User: The target is the bacterial transcriptional regulator MntR.

Target sequence: MRRSNRRAPNRGTRKAAPPPQVLARVRRQKDGYLAARRQHASEIAEDYVELIDELIREQGEARSVDMAERLGVSHVTVAKTVQRLRRDGLVQTQPYRAIFLTPQGQKLAADCRSRHDLVVAFLRALGVREETAQRDAEGIEHHVSDETLRAMRDVVSRTRRDR

Starting binder: HIQEEIRQAYRQLLEAMQEMEEANRAASRRRSRRRRRSRHRSGHRSGRRSGLRRYRLYRQIKRSWRVLLRLARRLLRARRRSQ

This is the structural model for those sequences.
């Protein structure tokens, strides 16, 4: 039962209603898949708001052409994503104008920076040198759940208190 | 010993995250092709397998974090005792 039911093996009873435990397992698999999809969409939004915030800090404005160059994607992709972020209340746009973060977008960008800094601090506590910790944090931060971040914060806080 | 265990857990976590990103990119390409090609009749099987792979990776990443955090707590306790 444990490893063969999902692969639709050569059992003749496959059309019969599955046991309740099998149905529950299929439901958990679907829920996990949907969660992973939402995480990927959230990752894209996070990358965009972080980059918009960075460009504003660096050069005073964020424009679609700058976004396309930095992200390595087409202008059409940037336009579609920015329009989605606008519908989600994270950015505002104007004709011939830079992209702006709404207060909600600013909070998301700030939360992403705080998360990045926390991941770097955690890796540094484990003995990872600064340059590597910064690079690795970029790949890690999008795959960290709120539960994991909370645990990371506890670990980093205990290190500081135990001094 | 605990330092080596941490390095090993960290490496495994990074590998799982890289695999997850690859799986996400592959799934996005398949969705785009299905939308553009009306003749694609067998895409349902590919979508199901891709979903199971991403689900397995999602679970693996969560477990790897729990292991890494446990090791980190042990390391920090050991450093405190050595002072």
């Amino acid at each position: 039962m444990r490893r063969s039911n999902r692969r639709a093996p050569n059992r003749g009873t496959r059309k019969a209603a599955p046991p309740p435990q099998v149905l529950a397992r299929v439901r958990r698999q679907k829920d996990g898949y949907l969660a992973a999809r939402r995480q990927h969409a959230s990752e894209i939004a996070e990358d965009y708001v972080e980059l918009i915030d960075e460009l504003i800090r660096e050069q005073g404005e964020a424009r679609s052409v700058d976004m396309a160059e930095r992200l390595g994607v087409s202008h059409v992709t940037v336009a579609k994503t920015v329009q989605r972020l606008r519908r989600d209340g994270l950015v505002q746009t104007q004709p011939y104008r830079a992209i702006f973060l709404t207060p909600q977008g600013q909070k998301l960008a700030a939360d992403c920076r705080s998360r990045h800094d926390l991941v770097v601090a955690f890796l540094r506590a484990l003995g990872v040198r600064e340059e590597t910790a910064q690079r690795d944090a970029e790949g890690i931060e999008h795959h960290v759940s709120d539960e994991t971040l909370r645990a990371m914060r506890d670990v980093v806080s205990r290190t500081r208190r135990d001094r | 010993h605990i330092q080596e265990e941490i390095r090993q857990a960290y490496r495994q976590l990074l590998e799982a995250m890289q695999e997850m990103e690859e799986a996400n990119r592959a799934a996005s390409r398949r969705r785009s092709r299905r939308r553009r090609r009306s003749r694609h009749r067998s895409g349902h099987r590919s979508g199901r397998r891709s979903g199971l792979r991403r689900y397995r990776l999602y679970r693996q990443i969560k477990r790897s974090w729990r292991v890494l955090l446990r090791l980190a707590r042990r390391l920090l306790r050991a450093r405190r005792r050595s002072q």

Reply: All structures and binding effects here are model predictions, so experiments might show something different.

User: The first candidate is Y10W+M20E+Y58R. Binder Tyr10 lies against target Leu123, Asp136 and Ile140, hydrogen-bonding to Asp136. Binder Met20 touches target His143, and binder Tyr58 touches target Ala35. Does it bind more or less avidly than the starting design?

Reply: Less avidly, by prediction, with no reliable placement on the target. Tryptophan may fit the tyrosine's site poorly, or the new charges may disturb nonpolar contacts. The starting design remains the incumbent.

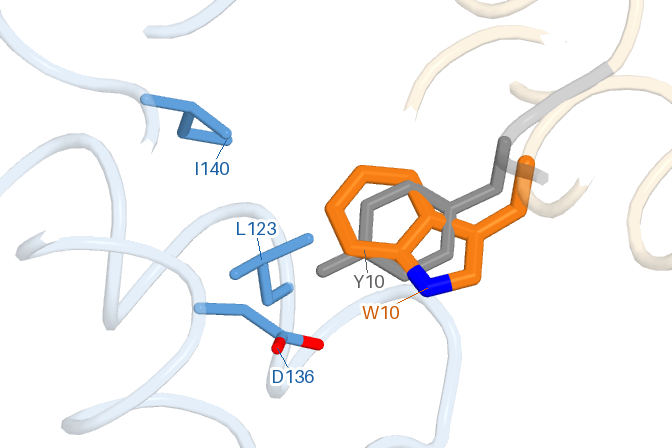
Y10W beside target Leu123, Asp136 and Ile140, with the old side chain gray, the new one orange and target residues blue. These views use one predicted model apiece and draw its polar contacts as dashes; only those that persist from model to model count as bonds in the text.

User: Imagine G51R+A78L+R80A. Binder Gly51 grazes target Tyr33, binder Ala78 has no lasting contact, and binder Arg80 forms a salt bridge with target Asp162. How would affinity compare?

Reply: Predicted affinity is comparable, so the incumbent stays. Arg51 still only grazes the target, and neither Leu78 nor Ala80 engages it. The lost salt bridge appears dispensable, unless another change compensates.

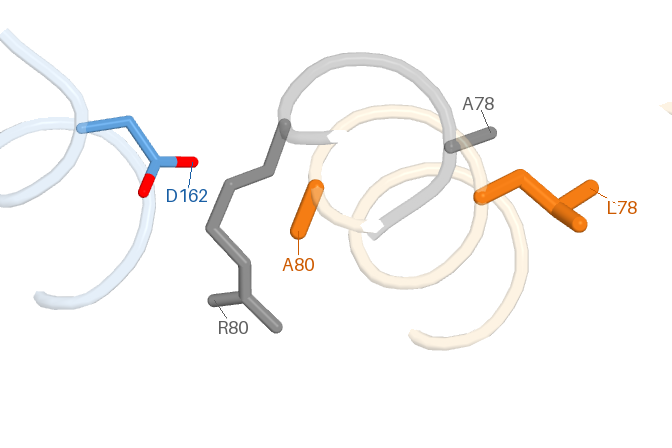
R80A and A78L, shown with target Asp162.

User: Binder Arg54 rests on and hydrogen-bonds to target Tyr33, while binder Tyr58 and Ala72 touch target Ala35 and Phe122, respectively. What does R54Y+Y58H+A72Y do to affinity?

Reply: It lowers predicted affinity and leaves the binding mode uncertain. Tyrosine could be too bulky for the alanine's space, but any of these replacements might be responsible.

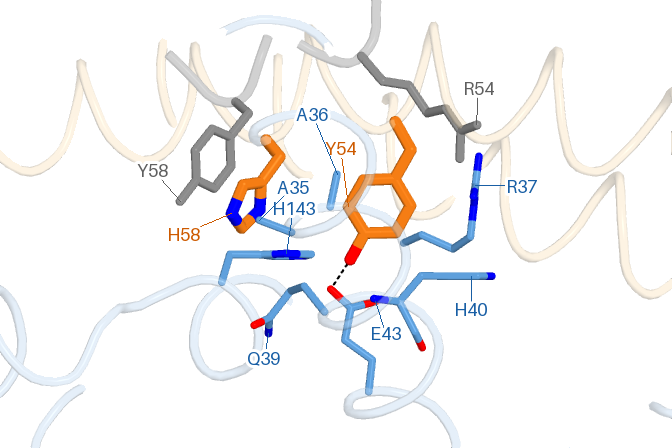
R54Y and Y58H near target Ala35, Ala36, His40 and His143.

User: Is binding preserved with Y10E+Y55R+L69F? Binder Tyr10 has its original contacts, binder Tyr55 meets target Arg28, Gln29 and Gly32, and binder Leu69 meets target Phe122, Ala151 and Met152.

Reply: No, predicted binding is reduced, and no dependable complex emerges. Glu10 could repel target Asp136, and Arg55 could repel target Arg28, though neither effect is isolated.

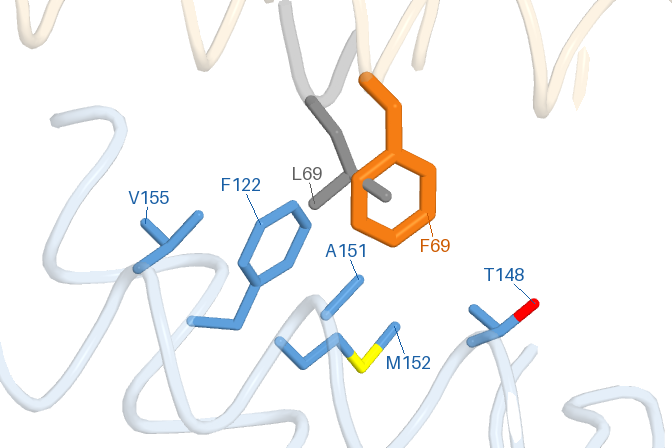
L69F among target Phe122, Thr148, Ala151, Met152 and Val155.

User: Binder Arg31 sits in a loop without steady target contact, and binder Leu76 leans on target Val155. Verdict on R31F+L76I?

Reply: Beneficial in the prediction, making this the incumbent. Phe31 stays unengaged, and Ile76 only brushes target Val155, Arg158 and Thr159. Binder Ala72 now reaches target Val155, while binder Tyr55 leaves target Arg28. These small shifts don't clearly explain the gain.

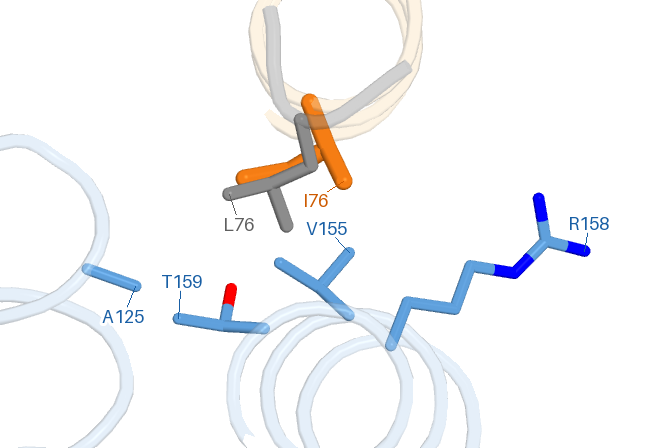
L76I with target Ala125, Val155, Arg158 and Thr159.

User: Next is G51M+L52R+W65D. Binder Gly51 skims target Tyr33, binder Leu52 has no steady partner, and binder Trp65 lies against target Phe122, Ile140, Val144, Thr148 and Met152. Should I worry about binding?

Reply: No, it is predicted to improve greatly, and this becomes the incumbent. Met51 settles on target Tyr33, which Arg52 grazes. Asp65 touches target Val144 and hydrogen-bonds to target Ser145 and Thr148, with backbone atoms taking part. The binder also shifts: its Gln3 and Arg7 reach target Leu126 and its Ile6 reaches target Phe122, while its Leu69 leaves target Phe122, Ala151 and Met152.

Aspartate plausibly suits this spot, where a target loop enters a helix and offers hydrogen-bond donors. Still, the credit belongs to the replacements as a group.

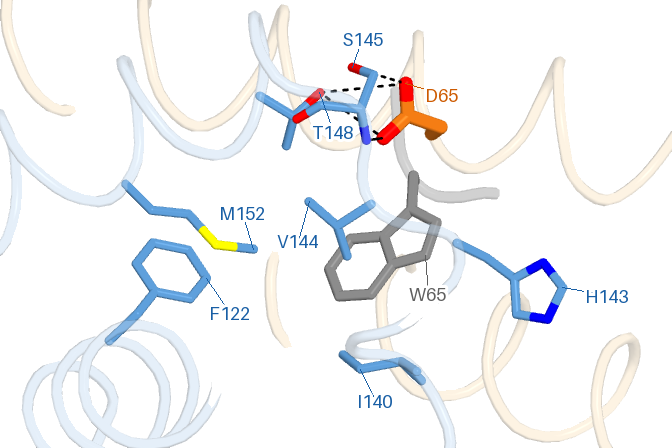
W65D with target Phe122, Ile140, Val144, Ser145, Thr148 and Met152.

User: Binder Leu14 covers target Asp136, Gly139 and Ile140. Binder Arg52 brushes target Tyr33, and binder Tyr55 meets target Gln29, Gly32 and Tyr33. Does L14M+R52S+Y55T bind more or less avidly than the incumbent?

Reply: Far less avidly, the model suggests, and it finds no convincing placement. Threonine probably cannot cover the tyrosine's surface, and methionine is more flexible than leucine, but their effects can't be separated.

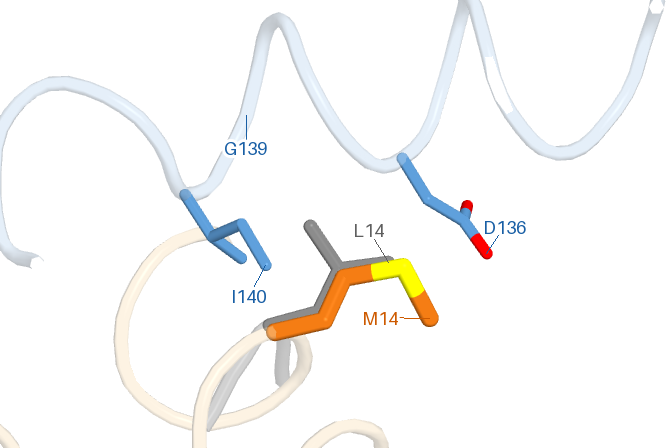
L14M beside target Asp136, Gly139 and Ile140.

User: Suppose the only changes are Y55F+D65S. Binder Tyr55 has those same contacts, and binder Asp65 hydrogen-bonds to target Ser145 and Thr148. How would affinity compare?

Reply: Predicted affinity is much lower, with no settled binding mode. Serine is shorter and uncharged, so it may not sustain the aspartate's hydrogen bonds. Losing the Tyr55 hydroxyl could matter too.

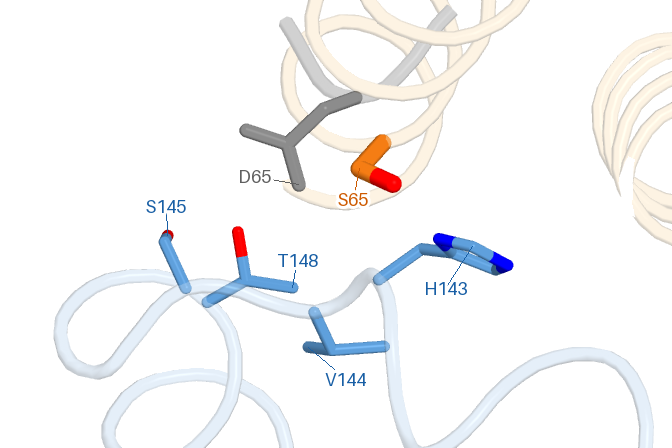
D65S near target His143, Val144, Ser145 and Thr148.

User: Binder Leu68 nestles against target Thr148 and Met152. What does L68V do to affinity?

Reply: It lowers predicted affinity sharply. Val68 keeps target Thr148 but loses Met152. This lone replacement suggests that being hydrophobic is insufficient here, and the side chain also needs leucine's reach.

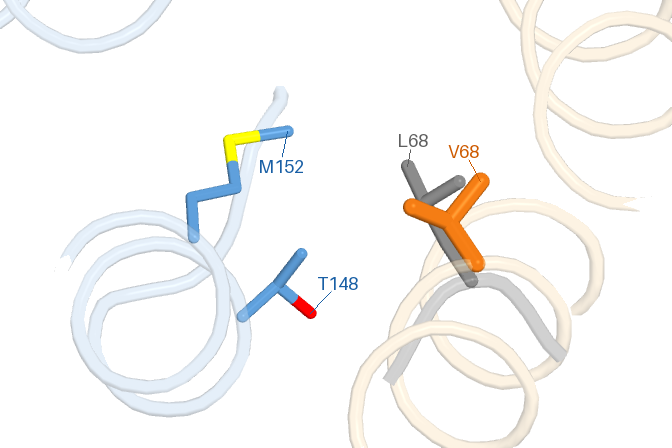
L68V with target Thr148 and Met152.

User: Binder Met17 rests on target His143. Is binding preserved with M17V?

Reply: Preserved and improved, according to the prediction, so Val17 joins the incumbent. It still rests on target His143. A compact side chain may make that contact with less flexibility to lose, although the contacts alone don't explain the improvement.

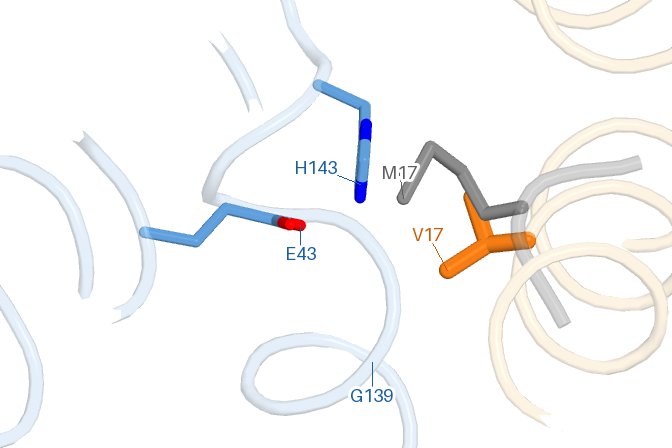
M17V near target Glu43, Gly139 and His143.

User: Neither Ala16 nor Arg54 of the binder holds a steady target contact in the incumbent. Verdict on A16T+R54I?

Reply: Strongly detrimental in the model, which cannot place the binder reliably. No direct contact accounts for this. Both new residues branch near the backbone, which could destabilize the binder's helices.

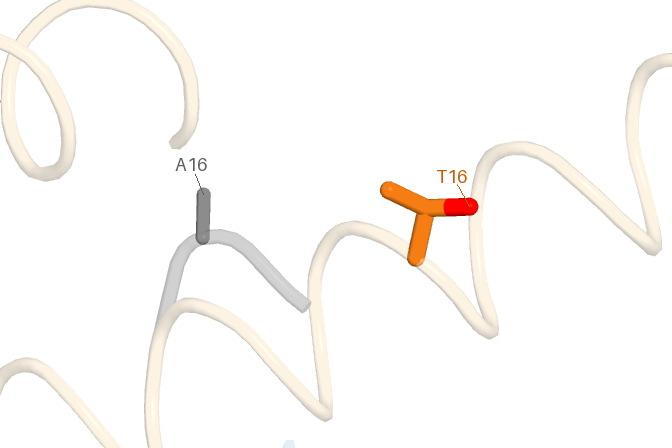
A16T laid onto the earlier design's pose, with no target residue close enough to draw.

User: Binder Glu21, in the first helix, and Ser38, in the loop, also lack steady partners. Should E21V+S38R worry me?

Reply: Yes, binding is predicted to worsen greatly. Arg38 stays unengaged, but Val21 lands on target Asp136 and Ile140 as the binder moves. Binder Gln3 and Arg7 lose target Leu126, which binder Tyr10 now touches, and binder Ile6 loses target Phe122. The new hydrophobic side chain may encourage a poorer alignment.

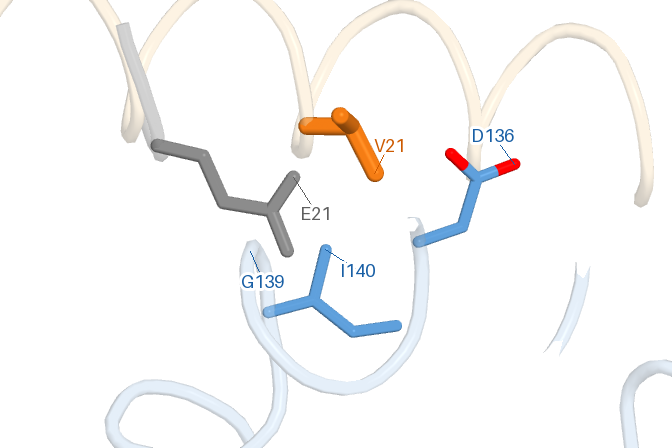
E21V with target Asp136, Gly139 and Ile140, the old binder laid onto the new pose.

User: In the incumbent, binder Tyr10 contacts target Leu123, Val128, Asp136 and Ile140 and hydrogen-bonds to Asp136. Does Y10R bind more or less avidly?

Reply: Far less avidly, as computed, with no trustworthy bound arrangement. Arginine could in principle pair with the aspartate, but it probably cannot replace an aromatic ring among those nonpolar neighbors.

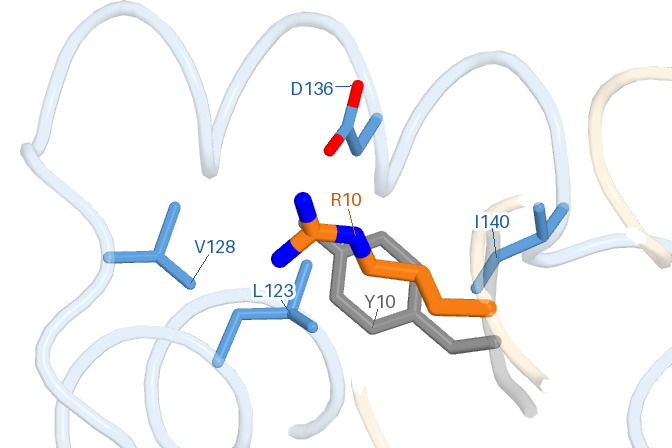
Y10R among target Leu123, Val128, Asp136 and Ile140.

User: Binder Ser28 makes no lasting contact with the target. Imagine S28Q alone. How would affinity compare?

Reply: Predicted affinity is roughly unchanged, and the incumbent stays. Gln28 finds no partner either, consistent with a position outside the interface that accepts either polar residue.

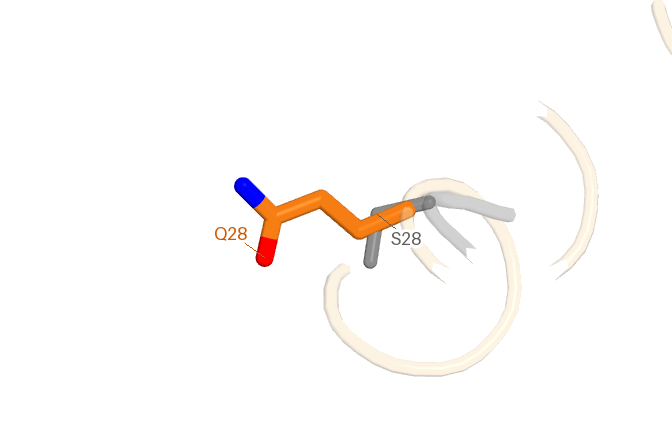
S28Q, with no target residue near enough to show.

User: Binder Tyr10 occupies its site by target Asp136, and binder Tyr58 lies over target Ala35 and Ala36. What does Y10F+Y58R do to affinity?

Reply: It greatly lowers predicted affinity, leaving the complex unresolved. Phenylalanine lacks the hydroxyl for bonding to target Asp136, while arginine puts a charge over the small nonpolar alanines. Either could be costly.

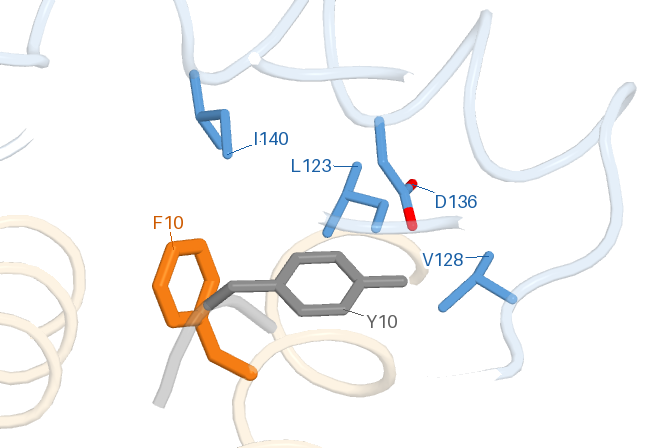
Y10F beside target Leu123, Val128, Asp136 and Ile140.

User: Is binding preserved with E21V+G43P+Y58H? Binder Glu21 and Gly43 have no steady partners, and binder Tyr58 covers target Ala35 and Ala36.

Reply: No, predicted binding is much reduced, with no clear placement. Proline may distort the binder's second helix, and histidine offers less nonpolar surface than tyrosine. E21V also appears in an earlier unfavorable candidate, so the cause remains open.

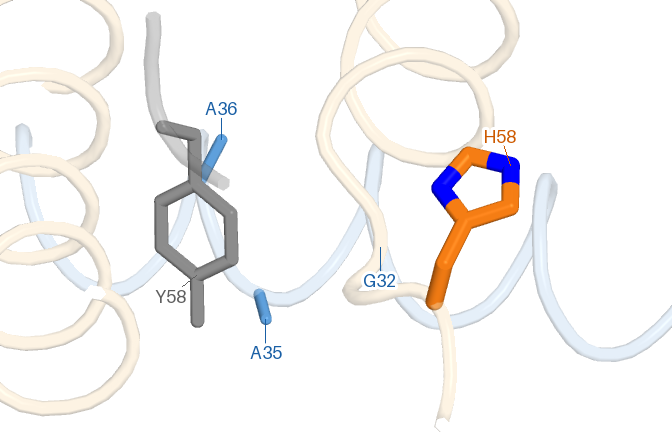
Y58H laid onto the earlier design's pose, with target Gly32, Ala35 and Ala36.

User: Binder Tyr10 sits among target Leu123, Val128, Asp136 and Ile140, and binder Leu69 touches target Glu147 and Thr148. Verdict on Y10R+L69A?

Reply: Strongly detrimental, by prediction. Ala69 keeps the leucine's partners, but Arg10 leaves the tyrosine's site for target Leu126. The binder shifts, bringing its Leu13 and Leu14 onto target Leu126 and displacing its Gln3 and Ile6. Since Y10R alone is also very unfavorable, it is the likelier cause.

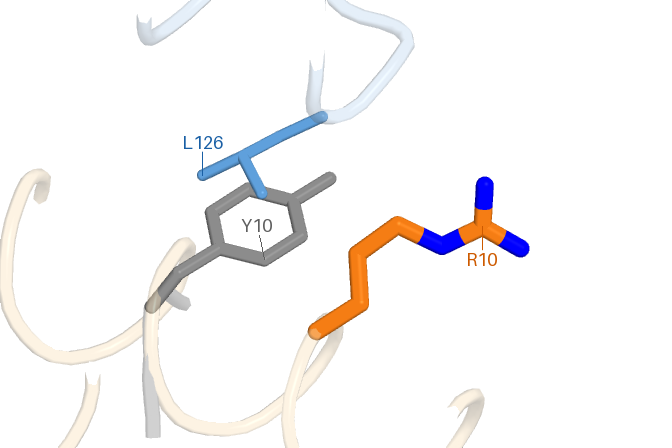
Y10R with target Leu126, the old binder laid onto the new pose.

User: Which design is best overall?

Reply: The incumbent carrying M17V+R31F+G51M+L52R+W65D+L76I. It is predicted to bind far better than the starting design, with a confidently modelled interface.

Final binder: HIQEEIRQAYRQLLEAVQEMEEANRAASRRFSRRRRRSRHRSGHRSGRRSMRRRYRLYRQIKRSDRVLLRLARRLIRARRRSQ

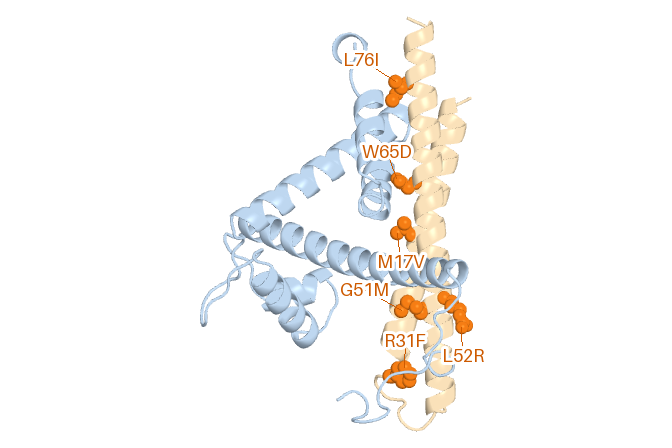
The whole final complex, with the target pale blue, the binder pale orange and side chains that differ from the start as orange spheres.

User: What does this target want from a binder?

Reply: On the binder's first helix, the predictions favor tyrosine at position 10, combining a ring against target Leu123, Val128 and Ile140 with a hydrogen bond to target Asp136. Compact, nonpolar Val17 suits target His143. Binder Ile6, Leu13 and Leu14 add hydrophobic contact around target Phe122, Leu126 and Ile140, and binder Arg11 pairs with target Asp136.

On the second helix, they favor leucine at position 68, long enough to reach target Met152. The best design also uses Asp65 to hydrogen-bond with target Ser145 and Thr148, and Met51, Tyr55 and Tyr58 to cover target Gly32, Tyr33, Ala35 and Ala36. Its Arg73 pairs with target Glu147, and its Leu75 and Ile76 meet target Val155. None of these others is tested alone, so their individual value is less certain.

The predictions most clearly disfavor arginine at binder position 10 and valine at 68. Every candidate replacing binder Tyr10, Tyr55, Tyr58 or Asp65 fares worse, though mostly in combinations. Even positions without target contact call for care, since candidates adding threonine, isoleucine, valine or proline at such helical sites are predicted to bind much more weakly.